Designing a nanobody against the Z-binding domain of human double-stranded RNA-specific adenosine deaminase

Target sequence: LSIYQDQEQRILKFLEELGEGKATTAHDLSGKLGTPKKEINRVLYSLAKKGKLQKEAGTPPLWKIAV

Starting nanobody, numbered sequentially along the chain: QVQLVETGGGLVQPGGSLRLSCTASGFTFSGSAMNWVRQAPGKGLEWLSGILGITGTAYYADSVKGRFTISRDNAKNTLYLQMNSLQPDDTAVYFCAKARRGGLDNLRNIGSYDYWGQGTQVTVSS

Structure prediction before any mutation:
């Protein structure tokens, strides 16, 4: 419970600090946060489902704070 | 109409404490990056502290780290600055300000702020 919420906060903090309208990949987040990409992706998709993040289509997808 | 109104300034003895408030209206306060800036007599603007809107992450200038605490109450549209261990060189007009955009670079960039309060005077004197 707290471990999952901690990962959500770490991702949100990183993306918020990056800047309004700026996006990055799960790969970059994985490297910067030291967390396996599979876990990063699980949390990213969960946050997007909650309306907190926006996925930009691409290869690979880019992620940013939802407006 | 956007308004930022600072209150809580005044005269305090060295070592004392003050809590400043900044009440916001006319924009969505939750989610906005907010800052405290001061201007001492005859000096330029000095960024003191900022708080990001989404996560509420707080940042401080080295000159106030450990003595000042920024916080926000989104239900009351109010930004706070708790100031402890005040010294004469903390004497200044204190402003709250809204960064135009989110992100750490904009939070710390005084030139990016689009709305400012009128300021409240803090005087630290024995």
């Amino acid at each position: 419970l707290s471990i999952y919420q901690d990962q959500e906060q770490r991702i949100l903090k990183f993306l918020e600090e990056l800047g309004e309208g700026k996006a990055t990949t799960a790969h970059d987040l994985s490297g910067k946060l030291g967390t396996p990409k599979k876990e990063i992706n699980r949390v990213l998709y969960s946050l997007a489902k909650k309306g907190k993040l926006q996925k930009e289509a691409g290869t690979p997808p880019l992620w940013k704070i939802a407006v | 109409q956007v308004q930022l109104v600072e209150t809580g300034g005044g005269l305090v003895q060295p070592g004392g404490s003050l809590r400043l408030s900044c009440t916001a209206s006319g924009f969505t306060f939750s989610g906005s990056a907010m800052n405290w800036v001061r201007q001492a007599p005859g000096k330029g603007l000095e960024w003191l502290s900022g708080i990001l809107g989404i996560t509420g992450t707080a940042y401080y200038a080295d000159s106030v780290k450990g003595r000042f605490t920024i916080s926000r109450d989104n239900a009351k549209n109010t930004l706070y600055l708790q100031m402890n261990s005040l010294q004469p060189d903390d004497t200044a007009v204190y402003f709250c300000a809204k960064a135009r955009r989110g992100g750490l670079d904009n939070l710390r960039n005084i030139g990016s702020y689009d709305y400012w309060g009128q300021g409240t005077q803090v005087t630290v004197s024995s």

All structures and binding outcomes here are computed predictions, not experimental measurements.

1. Does G102I make the nanobody a weaker binder? No, it is predicted to be about equivalent. In CDR3, Gly102 forms a backbone hydrogen bond with target Glu20, whereas isoleucine rests against target Gly19, Glu20 and Ile65. Binder Thr55 also reaches target Gln9, but binder Arg101 stops packing against Glu20. The gains and losses may cancel, and the starting design remains the parent sequence.

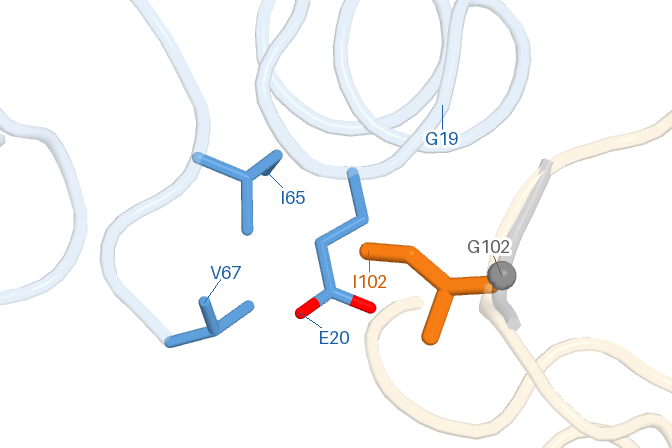
G102I, with the old residue in gray, the new side chain in orange, and target Gly19, Glu20, Ile65 and Val67 in blue. In every panel, a dashed line is a polar contact in that particular model; a bond that most other predictions lack is treated as absent in the text.

2. Is binding preserved, improved or reduced following G102Y? It is predicted to be preserved. Tyrosine lies across target Glu16, Gly19, Glu20 and Ile65, with backbone hydrogen bonds to Glu20. In CDR2, however, Ile54 loses target Ile65 and Thr57 loses target Lys13, so one loop may be gaining at the other's expense. The replacement is not kept.

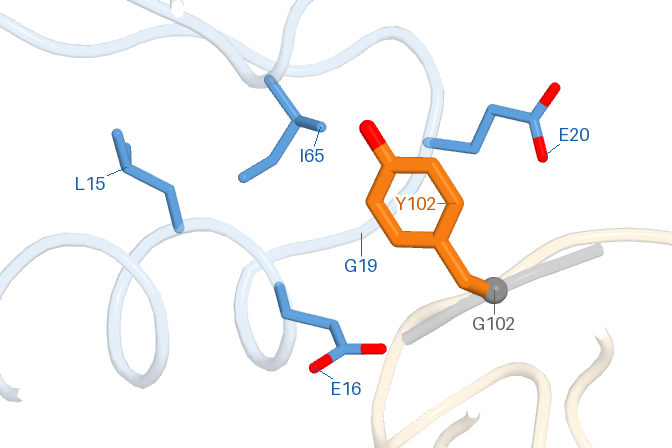
G102Y beside target Leu15, Glu16, Gly19, Glu20 and Ile65.

3. What happens to binding if we go with G102R? The predicted binding is roughly unchanged. Arginine keeps the backbone hydrogen bond to target Glu20 and leans against that residue, but the opposite charges form no salt bridge, which may be why it adds little. Gly102 stays.

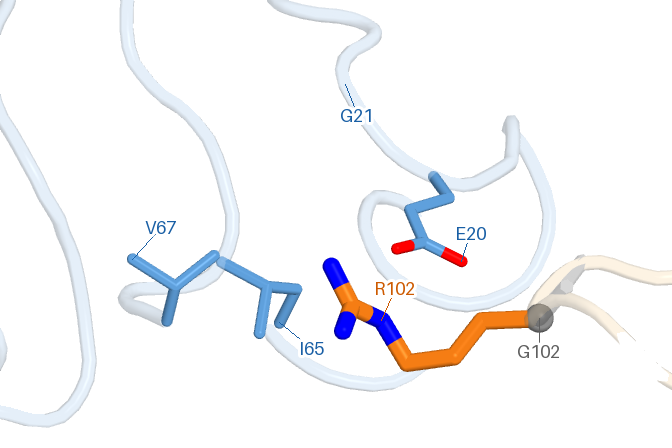
G102R beside target Glu20, Gly21, Ile65 and Val67.

4. Is L52F likely to harm binding? No, it is predicted to be slightly beneficial. At this CDR2 position, both leucine and phenylalanine sit against Glu16 and Glu17 on the target helix, and the broader ring may cover the nonpolar stems of these glutamates better. The gain comes even though binder Thr57 and Leu104 lose their packing and Gly102 loses its hydrogen bond. Phe52 enters the parent sequence.

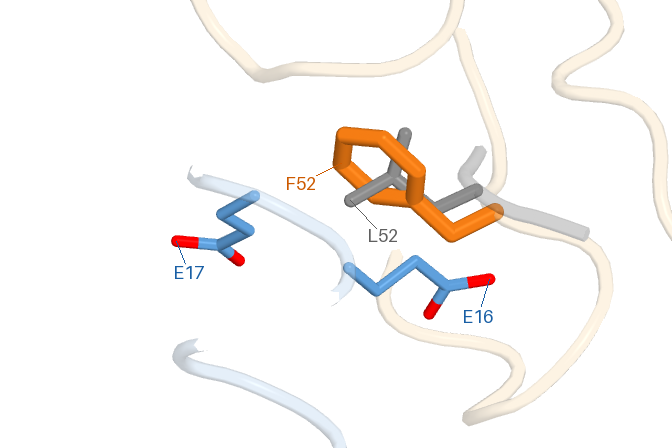
L52F beside target Glu16 and Glu17.

5. Would R100A leave us with a weaker binder? No, just an equivalent one in the prediction. Arg100 in CDR3 only grazes target Glu20, as does alanine, so its charge seems to contribute little. Elsewhere, binder Thr57 and Tyr59 gain contact with target Lys13, and binder Leu104 packs against target Glu17 again, while binder Gly53 loses its hydrogen bond to target Glu16. Arg100 is retained.

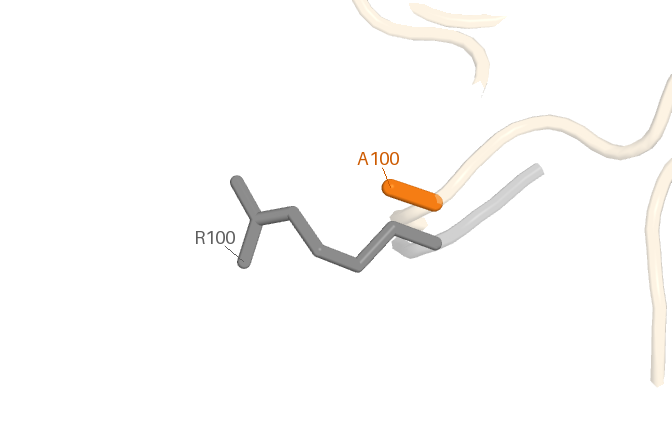
R100A, with no target residue near enough to be drawn.

6. Does I54K preserve, improve or reduce binding? It greatly reduces predicted binding. Ile54 in CDR2 nestles against target Glu16 and Ile65 and makes a backbone hydrogen bond to Glu16. With lysine, no reliable binding arrangement emerges. A positive charge might look attractive beside a glutamate, but this spot probably needs a nonpolar side chain of the proper shape. Ile54 stays.

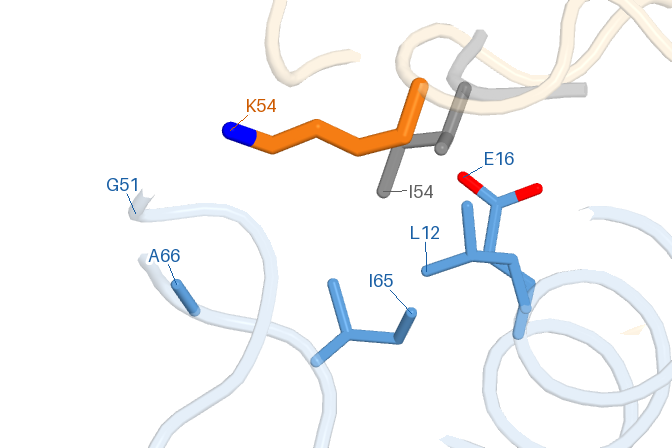
I54K with target residues including Leu12, Glu16 and Ile65.

7. What becomes of binding with G53R? It is predicted to get weaker. Arginine keeps the backbone hydrogen bond that this CDR2 glycine makes to target Glu16, and binder Tyr59 gains a hydrogen bond to target Lys13, so the contacts do not explain the decline. The loop may depend on glycine's small size or flexibility. The replacement is dropped.

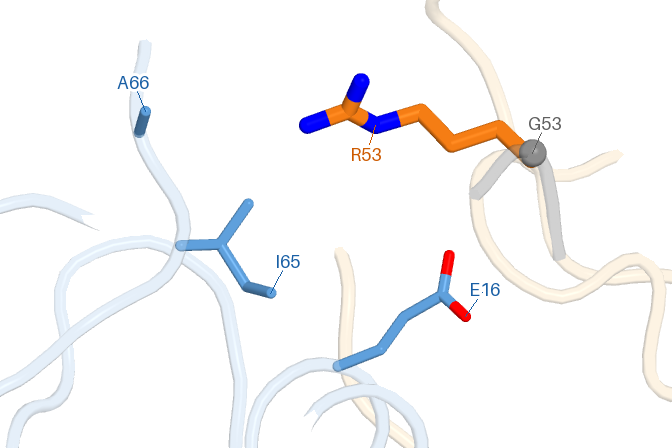
G53R beside target Glu16, Ile65 and Ala66.

8. Is the combination of F52L, R100A and G102I likely to be harmful? Yes, it is predicted to weaken binding. Leu52 touches target Glu16 but gives up Glu17, Ala100 has no lasting contact, and Ile102 meets target Gly19, Glu20 and Ile65. A new salt bridge from binder Arg101 to target Glu20 does not rescue the design. Undoing step 4 plausibly contributes, although the loss cannot be assigned to one replacement. The parent sequence stands.

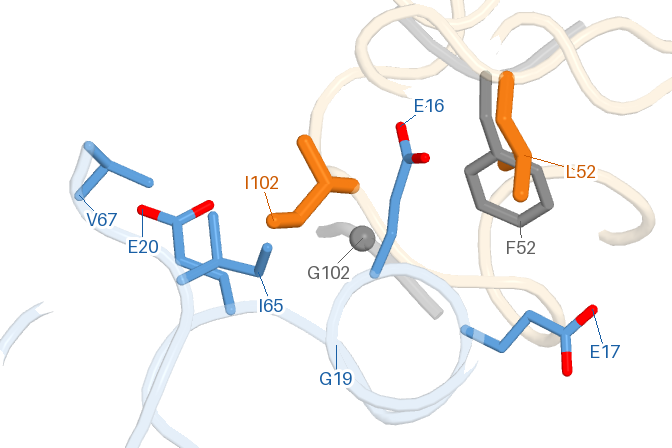
G102I and F52L with target Glu16, Glu17, Gly19, Glu20, Ile65 and Val67.

9. Does R101Y weaken the nanobody's hold on the target? No, the modelled binding is about the same. Arginine and tyrosine alike only brush target Glu20 from this CDR3 position, which suggests a peripheral role in this parent sequence. Binder Thr55 picks up target Gln9 and binder Thr57 picks up target Lys13, without evident benefit. Arg101 stays.

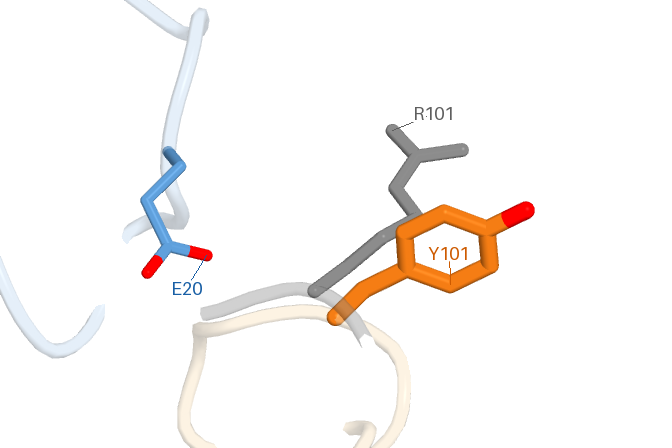
R101Y beside target Glu20.

10. Following I54L, is binding preserved, improved or reduced? It is predicted to be reduced. Leucine keeps the contact with target Ile65 and the backbone hydrogen bond to target Glu16, but its packing shifts from Glu16 to target Leu12, and binder Gly53 loses its own bond to Glu16. Being nonpolar is apparently not enough, and isoleucine's branch near the backbone may help set the loop's shape. Ile54 is retained.

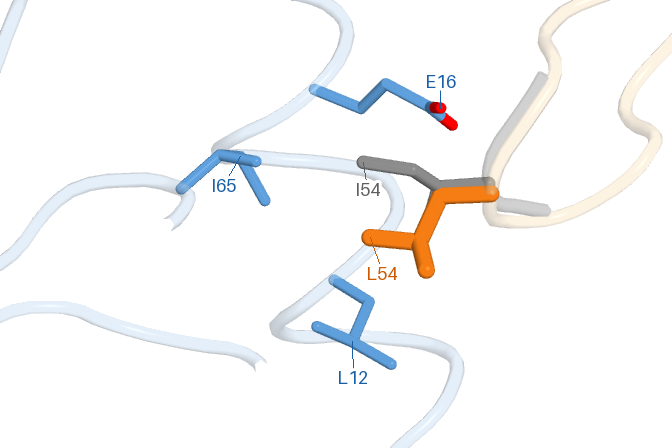
I54L beside target Leu12, Glu16 and Ile65.

11. What happens if we make F52K, G53Y and T55Y together? Predicted binding gets far weaker, and the nanobody can no longer be placed with confidence. In the parent sequence, all three positions engage target Glu16, with Thr55 hydrogen bonding to it while resting against target Leu12 and Lys13. A charge and two large rings probably disrupt this close fit, though their effects cannot be separated here. None is kept.

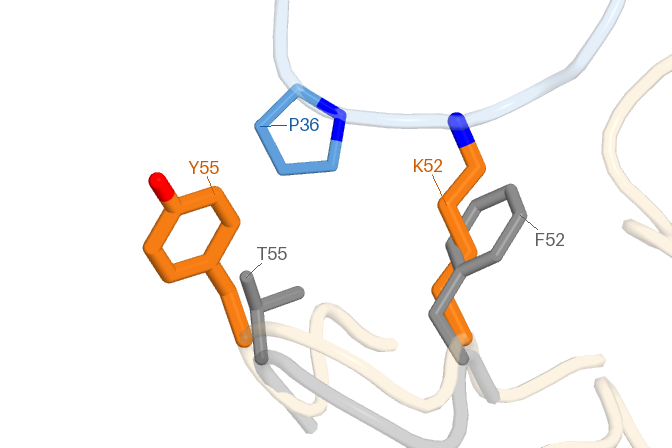
T55Y and F52K, with the old binder laid onto the new pose and target Pro36 drawn.

12. Are A33G, G102I and R108L together likely to hurt binding? No, they are predicted to help. Where Gly102 only skimmed the surface, Ile102 presses against target Glu16 and Ile65 and forms backbone hydrogen bonds with target Glu20. Binder Arg101 gains a salt bridge to Glu20, and binder Thr57 and Leu104 regain their packing. Positions 33 in CDR1 and 108 in CDR3 have no stable target contact before or after. Since G102I alone is neutral in step 1, these replacements or the presence of Phe52 may help CDR3 settle differently, but no single change can take the credit. All three join the parent sequence.

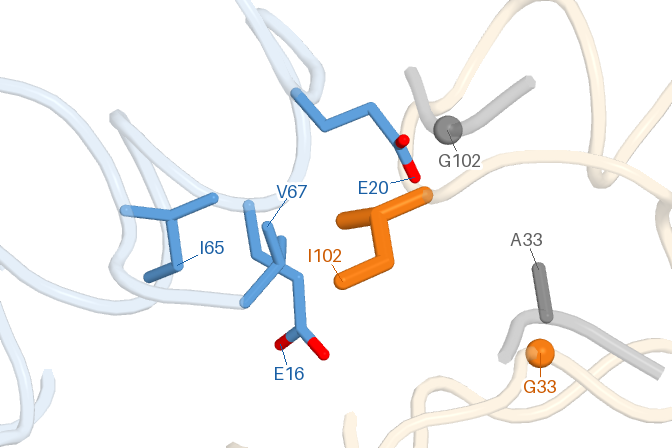
G102I and A33G with target Glu16, Glu20, Ile65 and Val67.

13. Does F52R make this a weaker binder? Yes, a far weaker one by prediction. Phe52 lies against target Glu16 and Glu17, and arginine yields no dependable pose despite its complementary charge. With leucine workable and phenylalanine slightly better, the position seems to call for nonpolar packing even beside acidic residues. Phe52 stays.

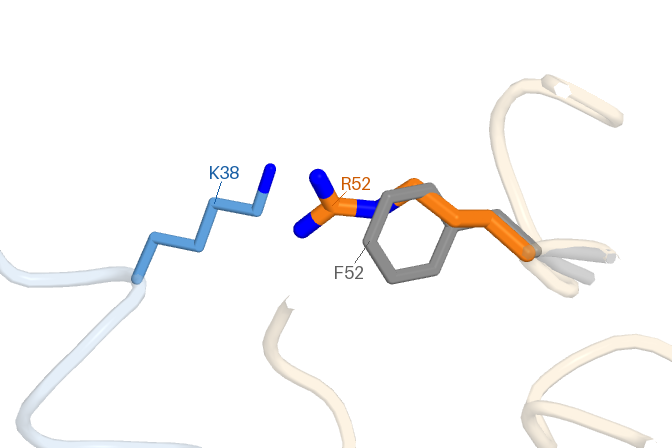
F52R, with the old binder laid onto the new pose and target Lys38 drawn.

14. Is binding preserved, improved or reduced by T55Q? It is sharply reduced in the prediction, with no well-defined complex. Thr55 tucks against target Leu12 and Lys13 and hydrogen bonds to target Glu16 through both backbone and side chain. Glutamine is also polar, but is probably too long to reproduce that geometry. Thr55 is retained.

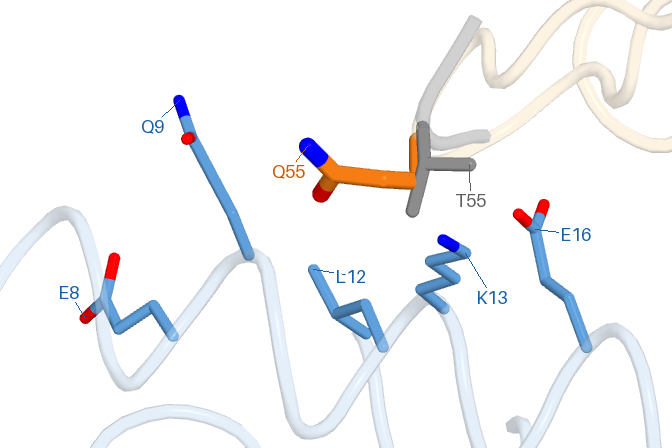
T55Q with target Glu8, Gln9, Leu12, Lys13 and Glu16.

15. What does I102L do to binding? It makes the computed binding much weaker. Leucine keeps target Ile65 and the backbone-to-backbone hydrogen bond with target Glu20, but its packing moves from target Glu16 to Gly19 and Glu20. Although binder Thr55 gains packing against Glu16, binder Gly53 loses its hydrogen bond there, and the salt bridges from binder Arg101 to target Glu20 and binder Asp105 to target Lys22 disappear. Moving a single branch appears to unsettle both loops. Ile102 stays.

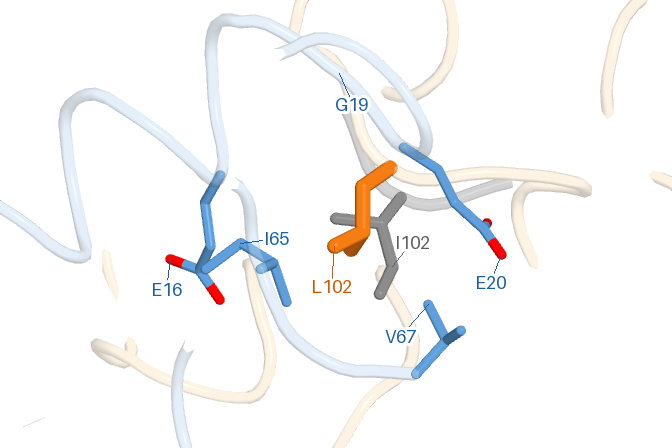
I102L beside target Glu16, Gly19, Glu20, Ile65 and Val67.

16. Is N106Y likely to be harmful to binding? No, it is predicted to be beneficial. Neither asparagine nor tyrosine at this CDR3 position makes lasting contact with the target, so the contacts offer no explanation. An effect on loop shape is possible. Tyr106 is kept.

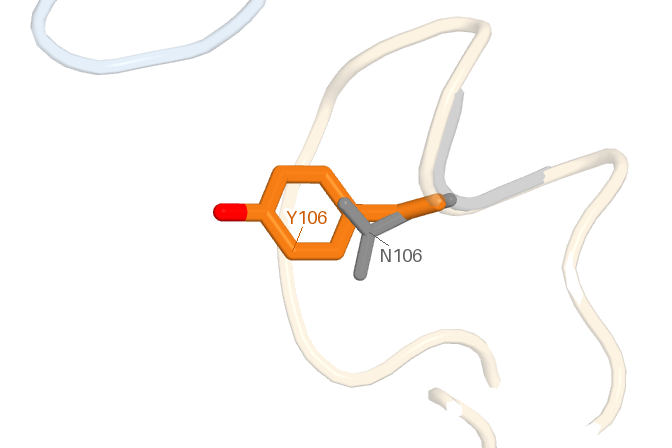
N106Y, with no target residue near enough to be drawn.

The best design overall carries A33G, L52F, G102I, N106Y and R108L. It is predicted to bind far better than the starting nanobody, with moderate confidence in its modelled interface.

Final sequence: QVQLVETGGGLVQPGGSLRLSCTASGFTFSGSGMNWVRQAPGKGLEWLSGIFGITGTAYYADSVKGRFTISRDNAKNTLYLQMNSLQPDDTAVYFCAKARRIGLDYLLNIGSYDYWGQGTQVTVSS

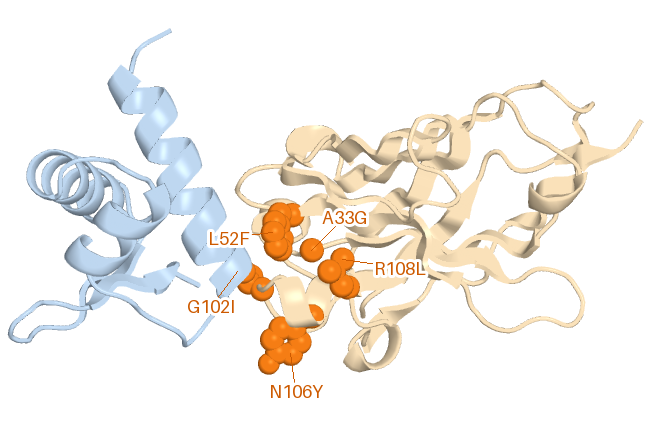
The whole final complex, with the target in pale blue, the binder in pale orange and the side chains that differ from the start as orange spheres.

The predictions favor a binder that surrounds target Glu16 with close packing and hydrogen bonds. In CDR2, that means a nonpolar side chain at 52, with phenylalanine slightly preferred, followed by glycine at 53, isoleucine at 54 and threonine at 55. Binder Thr57 and Tyr59 add contacts with target Lys13 and Glu17, respectively.

In CDR3, they favor Ile102 against target Glu16 and Ile65, in the company of binder Gly33 and Leu108, along with Tyr106 outside the contact surface. Binder Gly103 and Leu104 bond to the backbone of the target helix, binder Arg101 rests against target Glu20, and binder Asp105 pairs with target Lys22. The changes to avoid are positive charges at binder positions 52 to 54, however inviting the nearby glutamates look, a longer side chain at 55, and leucine in place of isoleucine at 54 or 102.